Researcher: How does a binder grip a helical surface where greasy side chains lie among arginines, and both need suitable partners? The target is the archaeal transcription regulator TrmB C-terminal domain-containing protein: MVELFPTICGKNLNKQKKSIPDDYTDKNLVVITAFQRWHQELVDNMISNLEQLNVNDTHYIIEVPVVSQLSLLRRMRLDAIMRVGIRDYTIRERTVTVYTDKEEFKQKLGIKNEEEIHWFIVNTPTKSILARGSGVMSIDEITQFIS

The starting minibinder is: QNFFFLFFFFFFDDNEAVYLYENPDGSIEAEIEPSPGISEEESIKMMREILKRFPDDPDIVELLELLLQ

Predicted starting complex, target first:
Amino acid sequence: MVELFPTICGKNLNKQKKSIPDDYTDKNLVVITAFQRWHQELVDNMISNLEQLNVNDTHYIIEVPVVSQLSLLRRMRLDAIMRVGIRDYTIRERTVTVYTDKEEFKQKLGIKNEEEIHWFIVNTPTKSILARGSGVMSIDEITQFIS
Amino acid sequence: QNFFFLFFFFFFDDNEAVYLYENPDGSIEAEIEPSPGISEEESIKMMREILKRFPDDPDIVELLELLLQ
């Protein structure tokens, strides 16, 4: 049975609404979910590893901060906090914040904890999950995937 | 290695506040941390002082205007 990536809606740090994976059509997609503030360093390390191996040439790469559901004003405030901390347009474009019930989000994706980052490689035409894991993909792991 | 701290406080909710940190390169970061227990009046005063210091930074201005609502 093929595991499918669910439709996840969020907004990037350039204030653009995004539907994951539907808005990412021309290339396959790497989705990196984060649940803790200290996860940012792990996400950055993983993206650095992916870019070292030119995965960004063949895949969209997005970061998805997963945040509890908040009122409109609180969402606007948190978005603004993140924008003060992330100024680069390209990083803002790839950072798609999802405000959701975290337990439902984890159940939809089979995520077992919020202590690690969790990543997914998605075939965007079919929405199938080609690979998944937790923690930072090493250079060796990425090499095996793209080979 | 040498960080300057730029603190302002407001109740994001009952238990958390937004902190601004100035990095050695002059960039500003924002973090949510446990509230330091200062009054709403003191928080508003600090936010207005930060607006005076960074009047041309649209991201900081947007954040502080949202916090002052």

Modeller: Every structure and binding effect here is computed, and none is an experimental finding. In each contact described, the binder's residue comes first and its target partners follow.

Researcher: The first trial is Phe12Leu/Glu29Trp/Asp59Tyr. On the strands, Phe12 rests against the target's Ile81, and Glu29 grazes Val84 and Gly85. Helical Asp59 touches Val84 and forms salt bridges with Arg83, Arg87 and Arg92. What happens to engagement?

Modeller: It is predicted to weaken. Leu12 meets Arg77, and Trp29 finds no lasting partner. Tyr59 lies against the same target residues and hydrogen-bonds to Arg92, but lacks the charge that probably suits this arginine cluster.

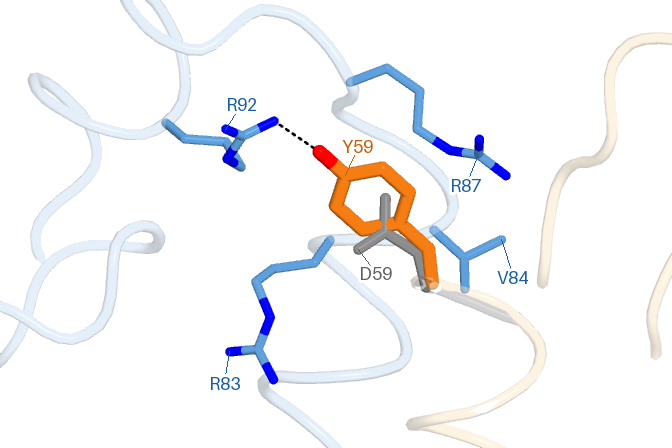
Asp59Tyr beside Arg83, Val84, Arg87 and Arg92, with the old side chain gray, the new one orange and target residues blue. Throughout, dashed lines are the polar contacts of just the one model drawn; only those that persist from model to model count as bonds in the text.

Researcher: Does Glu29Thr/Ile60Leu improve affinity? Ile60, in the second helix, leans on the target's Val84.

Modeller: No, predicted affinity is steady. Thr29 makes no consistent contact and Leu60 only brushes Val84, suggesting neither original contact is essential. The starting design remains the running best.

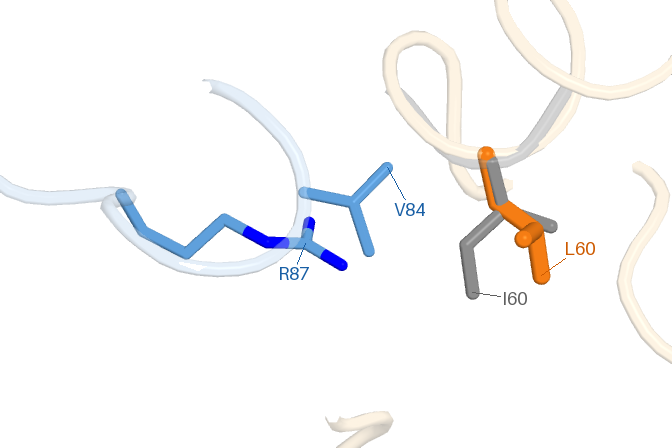
Ile60Leu near the target's Val84 and Arg87.

Researcher: Does Asp59Ser/Leu63Gly hurt binding? Leu63, on the same helix as arginine-pairing Asp59, nestles against the target's Ala80, Ile81 and Val84.

Modeller: Yes, predicted binding suffers badly, with no reliable placement of the binder. Charge and hydrophobic bulk disappear together, and glycine may also loosen the helix.

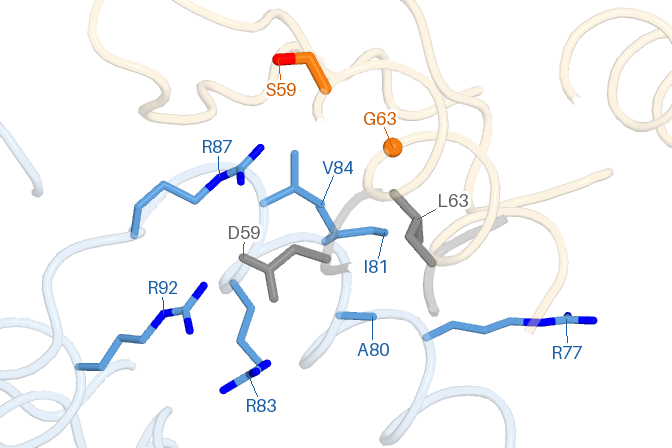
Asp59Ser/Leu63Gly overlaid on the earlier pose, near the target's Ile81, Val84 and Arg87.

Researcher: What follows from Phe12Leu/Leu66Ile? Leu66 contacts the target's Met76 and Arg77, with a backbone hydrogen bond to the latter.

Modeller: Probably weaker engagement, by prediction. The binder shifts, Leu12 meets Arg74, and Ile66 keeps its packing without the hydrogen bond. Isoleucine's branching near the backbone may suit this helix less well.

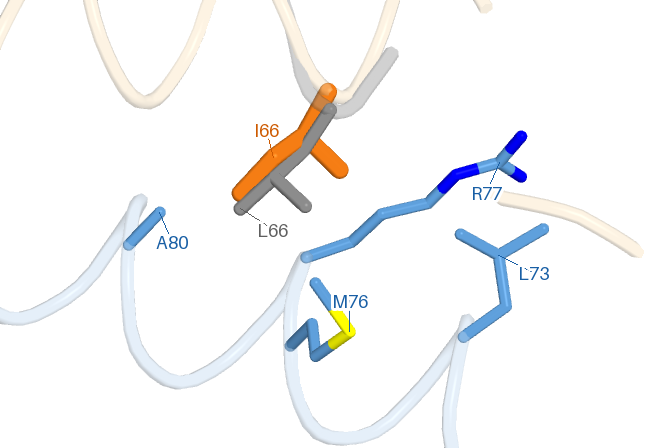
Leu66Ile beside the target's Met76 and Arg77.

Researcher: Would Phe12Gln/Asp59Gln raise affinity? These are the Ile81 contact and the arginine partner.

Modeller: No, predicted affinity drops sharply, and the docking is too uncertain to read. Glutamine can hydrogen-bond but presumably cannot replace Asp59's charge.

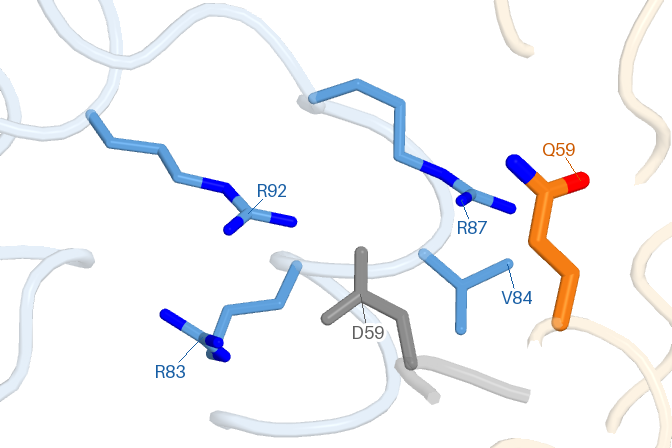
Asp59Gln overlaid on the earlier pose, among the target's Arg83, Arg87 and Arg92.

Researcher: Is Asp59Arg/Leu66Gln harmful? It alters the contacts with the arginine cluster and with Met76 and Arg77.

Modeller: Yes, severely, in a prediction that yields no dependable complex. Arg59 would probably repel the target's arginines, while Gln66 makes a greasy contact polar.

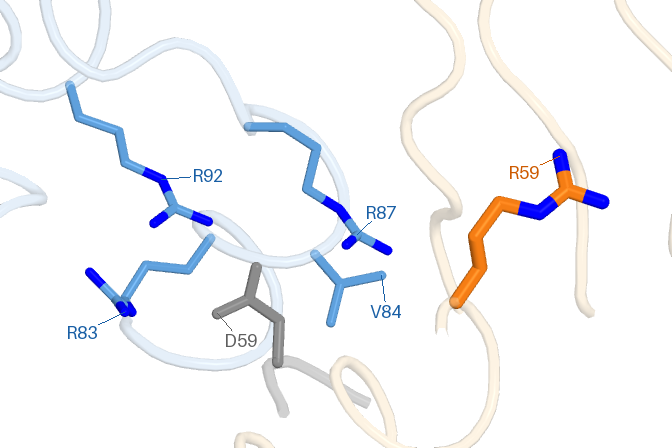
Asp59Arg overlaid on the earlier pose, facing the target's Arg83, Arg87 and Arg92.

Researcher: How does Phe12Leu/Glu62Ala affect engagement? Besides Phe12's contact with Ile81, helical Glu62 has a salt bridge to the target's Lys15.

Modeller: Weaker engagement is expected. Neither new side chain keeps a partner. The lost charge pair may matter, though Phe12Leu could share the cost.

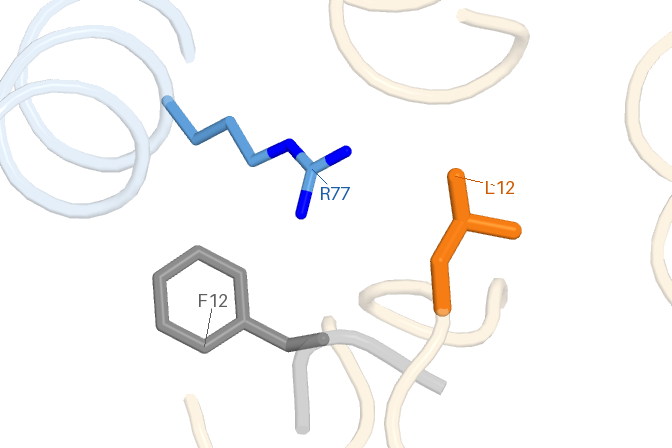
Phe12Leu near the target's Arg77, with the old binder overlaid on the new pose.

Researcher: Does affinity gain from Phe12Gly/Ser27Thr? Phe12 touches Ile81, while strand residue Ser27 has no regular partner.

Modeller: No, computed affinity is about level. Gly12 just grazes Arg74 and Thr27 stays uninvolved. The ring seems dispensable, so its loss alone hardly explains the Phe12Leu results.

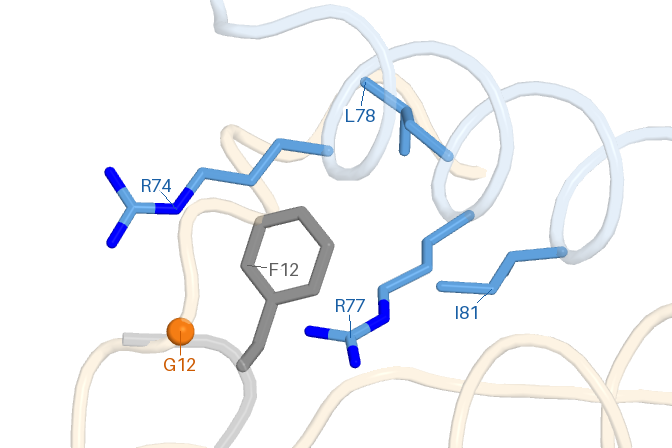
Phe12Gly near the target's Arg74, Arg77, Leu78 and Ile81.

Researcher: Does Asp59Gln/Leu63Met damage binding? These residues face the arginine cluster and the patch around Ile81.

Modeller: Yes, predicted binding falls steeply, with no trustworthy arrangement. Methionine is still hydrophobic, so I suspect the missing charge, but the edits aren't separated.

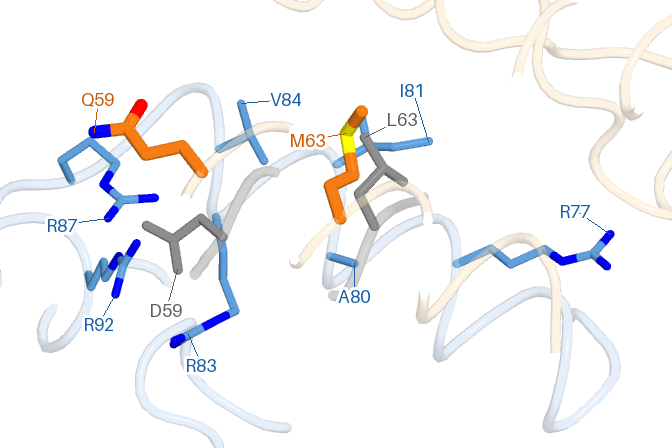
Asp59Gln/Leu63Met near the target's Ile81, Arg83, Val84, Arg87 and Arg92.

Researcher: What would Phe12Thr/Glu29Tyr do? It changes the Ile81 contact and the light touch on Val84 and Gly85.

Modeller: Engagement is predicted to stay similar. Thr12 skims Arg74 and Tyr29 skims Val84. Phe11 now reaches Leu78 and Ile28 gains a backbone hydrogen bond to Arg87, perhaps compensating. No edit has been kept so far.

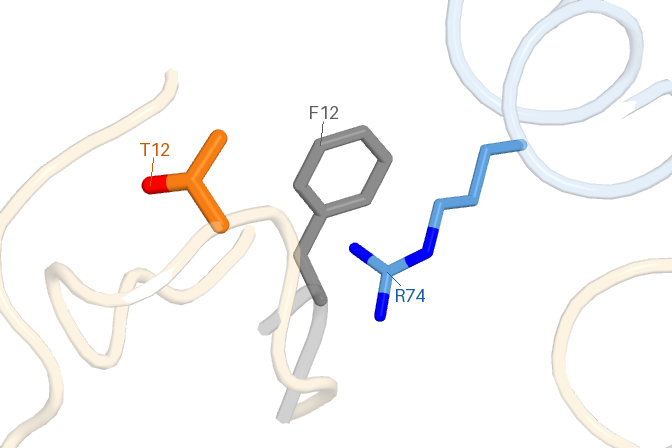
Phe12Thr near the target's Arg74, with the old binder overlaid on the new pose.

Researcher: Is affinity higher with Asp57Asn/Leu66Ile? Loop residue Asp57 pairs with the target's Arg87, and Leu66 meets Met76 and Arg77.

Modeller: No, it is predicted to be much lower. Asn57 scarcely reaches Arg87, Ile66 again lacks the backbone bond, and Ala30 leaves Val84. Asparagine preserves size but removes charge, which probably contributes.

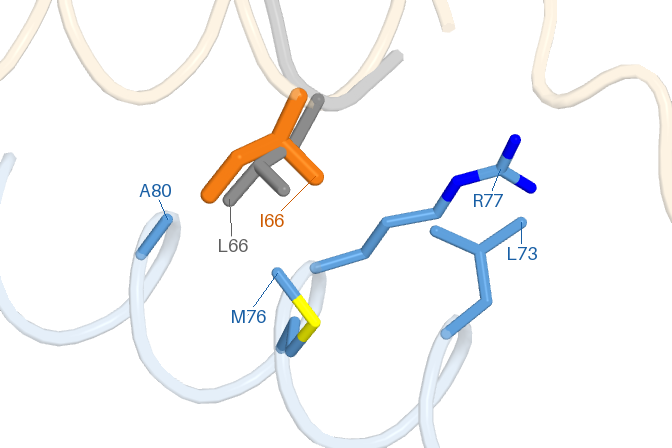
Leu66Ile next to the target's Met76 and Arg77.

Researcher: Does Glu29Thr/Ile60Leu/Leu67Met hurt? The first two positions border the target's Val84, and helical Leu67 rests against Arg77.

Modeller: No, it helps predicted binding, and all three edits enter the running best. Met67 keeps the Arg77 contact and adds a backbone hydrogen bond. Ile28 and Ile32 gain backbone bonds to Arg87 and Arg37, while Asp59 leaves Val84. The other two edits were neutral together, which points to methionine, whose flexibility may ease the fit.

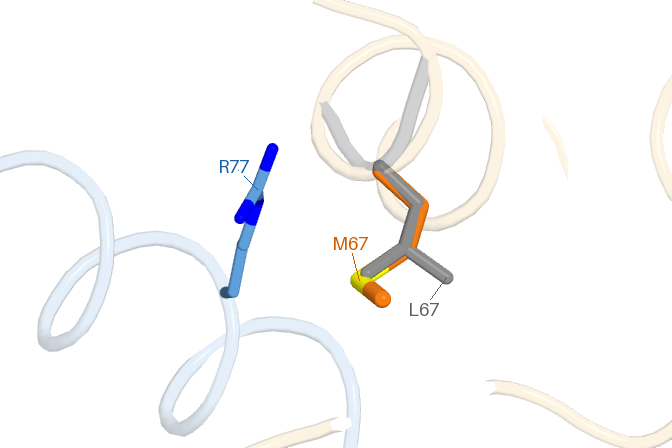
Leu67Met against the target's Arg77.

Researcher: What is the consequence of Leu63Asp/Met67Phe? Leu63 covers Ala80, Ile81 and Val84, and Met67 adjoins Arg77.

Modeller: Far weaker predicted engagement, with no credible docking. Burying aspartate against a hydrophobic patch is probably costly, even with arginines nearby. Phenylalanine's share is unknown.

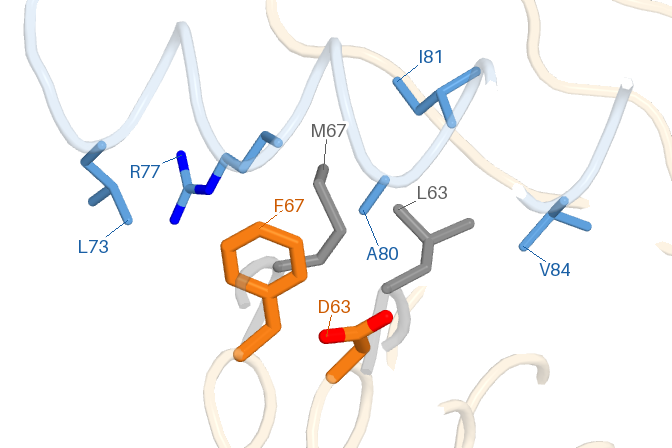
Leu63Asp/Met67Phe overlaid on the earlier pose, near the target's Arg77, Ala80, Ile81 and Val84.

Researcher: Does Phe12His/Asp59Tyr improve affinity? Phe12 now touches the target's Leu78, and Asp59 still pairs with the arginine cluster.

Modeller: No, modelled affinity drops greatly. His12 has no stable partner, and Ile28's bond to Arg87 and Met67's packing with Arg77 go. Tyr59 hydrogen-bonds to Arg92 and Glu62 picks up Arg83, but these apparently cannot replace the aspartate's salt bridges.

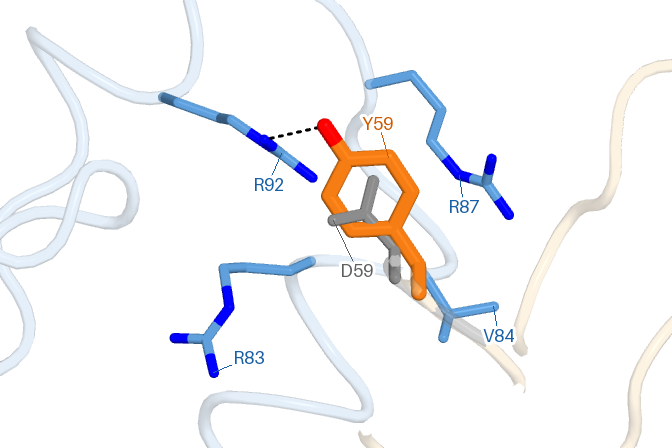
Asp59Tyr among the target's Arg83, Val84, Arg87 and Arg92.

Researcher: Is binding hurt by Phe11Tyr/Asn23Glu? Neither strand residue consistently touches the target in the running best.

Modeller: No, predicted binding improves, and both edits are carried forward. Neither new residue makes a lasting contact, and Ile32 loses its backbone bond to Arg37, so the contacts don't explain the gain.

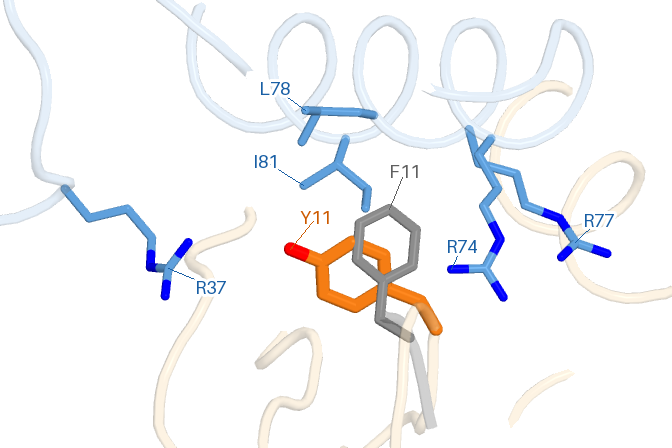
Phe11Tyr with the target's Arg37, Arg74, Arg77, Leu78 and Ile81.

Researcher: And engagement with Phe10Leu/Met47Ala? These sit in the first strand and first helix, without regular target contacts.

Modeller: It is predicted to strengthen, so both join the running best. Neither engages the target, but Met67 reaches Ile81 while losing its backbone bond to Arg77. Altered packing within the binder might be responsible.

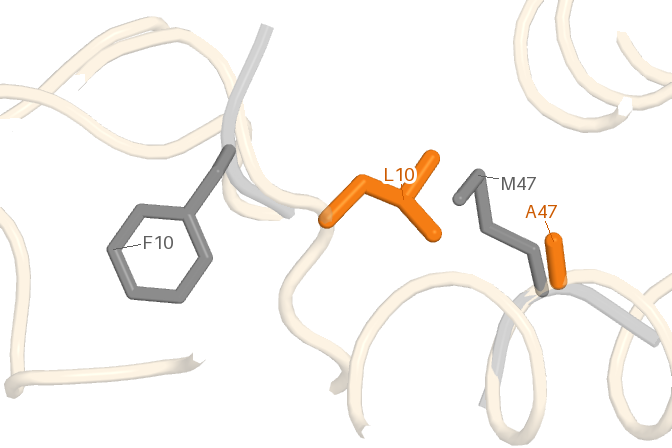
Phe10Leu/Met47Ala, with the old binder overlaid on the new pose and no target residue close enough to draw.

Researcher: Would Glu16Arg/Ala30Tyr/Leu66Asp increase affinity? On the strands, Glu16 pairs with the target's Arg37 and Ala30 touches Val84. Leu66 still meets Met76 and Arg77.

Modeller: No, a large drop is predicted. Arg16 loses the pairing, and Asp66 trades packing for a salt bridge to Arg77. Tyr30 contacts Arg37, Ile81, Met82 and Gly85, possibly displacing Ile32, which leaves Arg37 and Ile81. The new contacts don't appear to repay the losses.

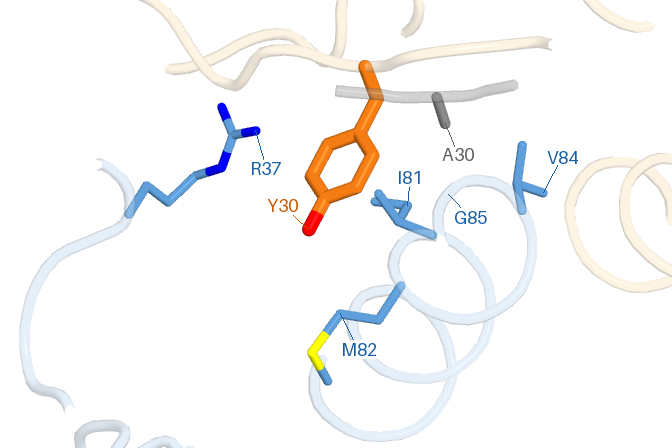
Ala30Tyr near the target's Arg37, Ile81, Met82, Val84 and Gly85.

Researcher: Does Val18Leu/Ile32Leu/Asp59Tyr impair binding? Strand residues Val18 and Ile32 touch the target's Ile81, Ile32 also meets Arg37, and Asp59 faces the arginine cluster.

Modeller: Yes, heavily, according to the prediction. Leu18 keeps Ile81, but Leu32 and Met67 lose it. Tyr59 again gives up the salt bridges, a likely contributor.

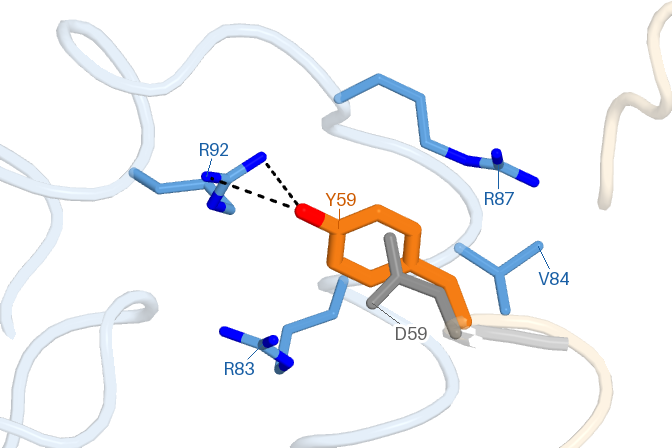
Asp59Tyr alongside the target's Arg83, Val84, Arg87 and Arg92.

Researcher: Which design is best overall?

Modeller: The one carrying Phe10Leu/Phe11Tyr/Asn23Glu/Glu29Thr/Met47Ala/Ile60Leu/Leu67Met, with a confidently modelled interface and far better predicted binding than the start: QNFFFLFFFLYFDDNEAVYLYEEPDGSITAEIEPSPGISEEESIKMAREILKRFPDDPDLVELLELMLQ

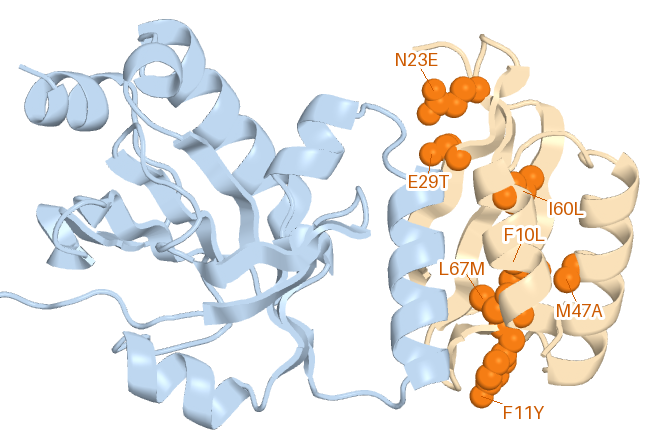
The whole final complex, with the target pale blue, the binder pale orange and side chains that differ from the start as orange spheres.

Researcher: What does this target want from a binder?

Modeller: The predictions favor a hydrophobic centre bordered by acids. Binder Leu63 covers the target's Ala80, Ile81 and Val84, supported by Val18, Ile32 and a small Ala30. Leu66 meets Met76 and Arg77, and flexible Met67 spans Arg77 and Ile81. Around them, Asp59 pairs with Arg83, Arg87 and Arg92, Asp57 with Arg87, Glu62 with Lys15, and Glu16 with Arg37. Binder positions 12 and 29 tolerate some variety.

Because edits came in groups, individual roles remain inferences. Still, the predictions argue against neutralizing or reversing those acids, especially Asp59, and against replacing Leu63 or Leu66, even with an acid that could pair with a nearby arginine.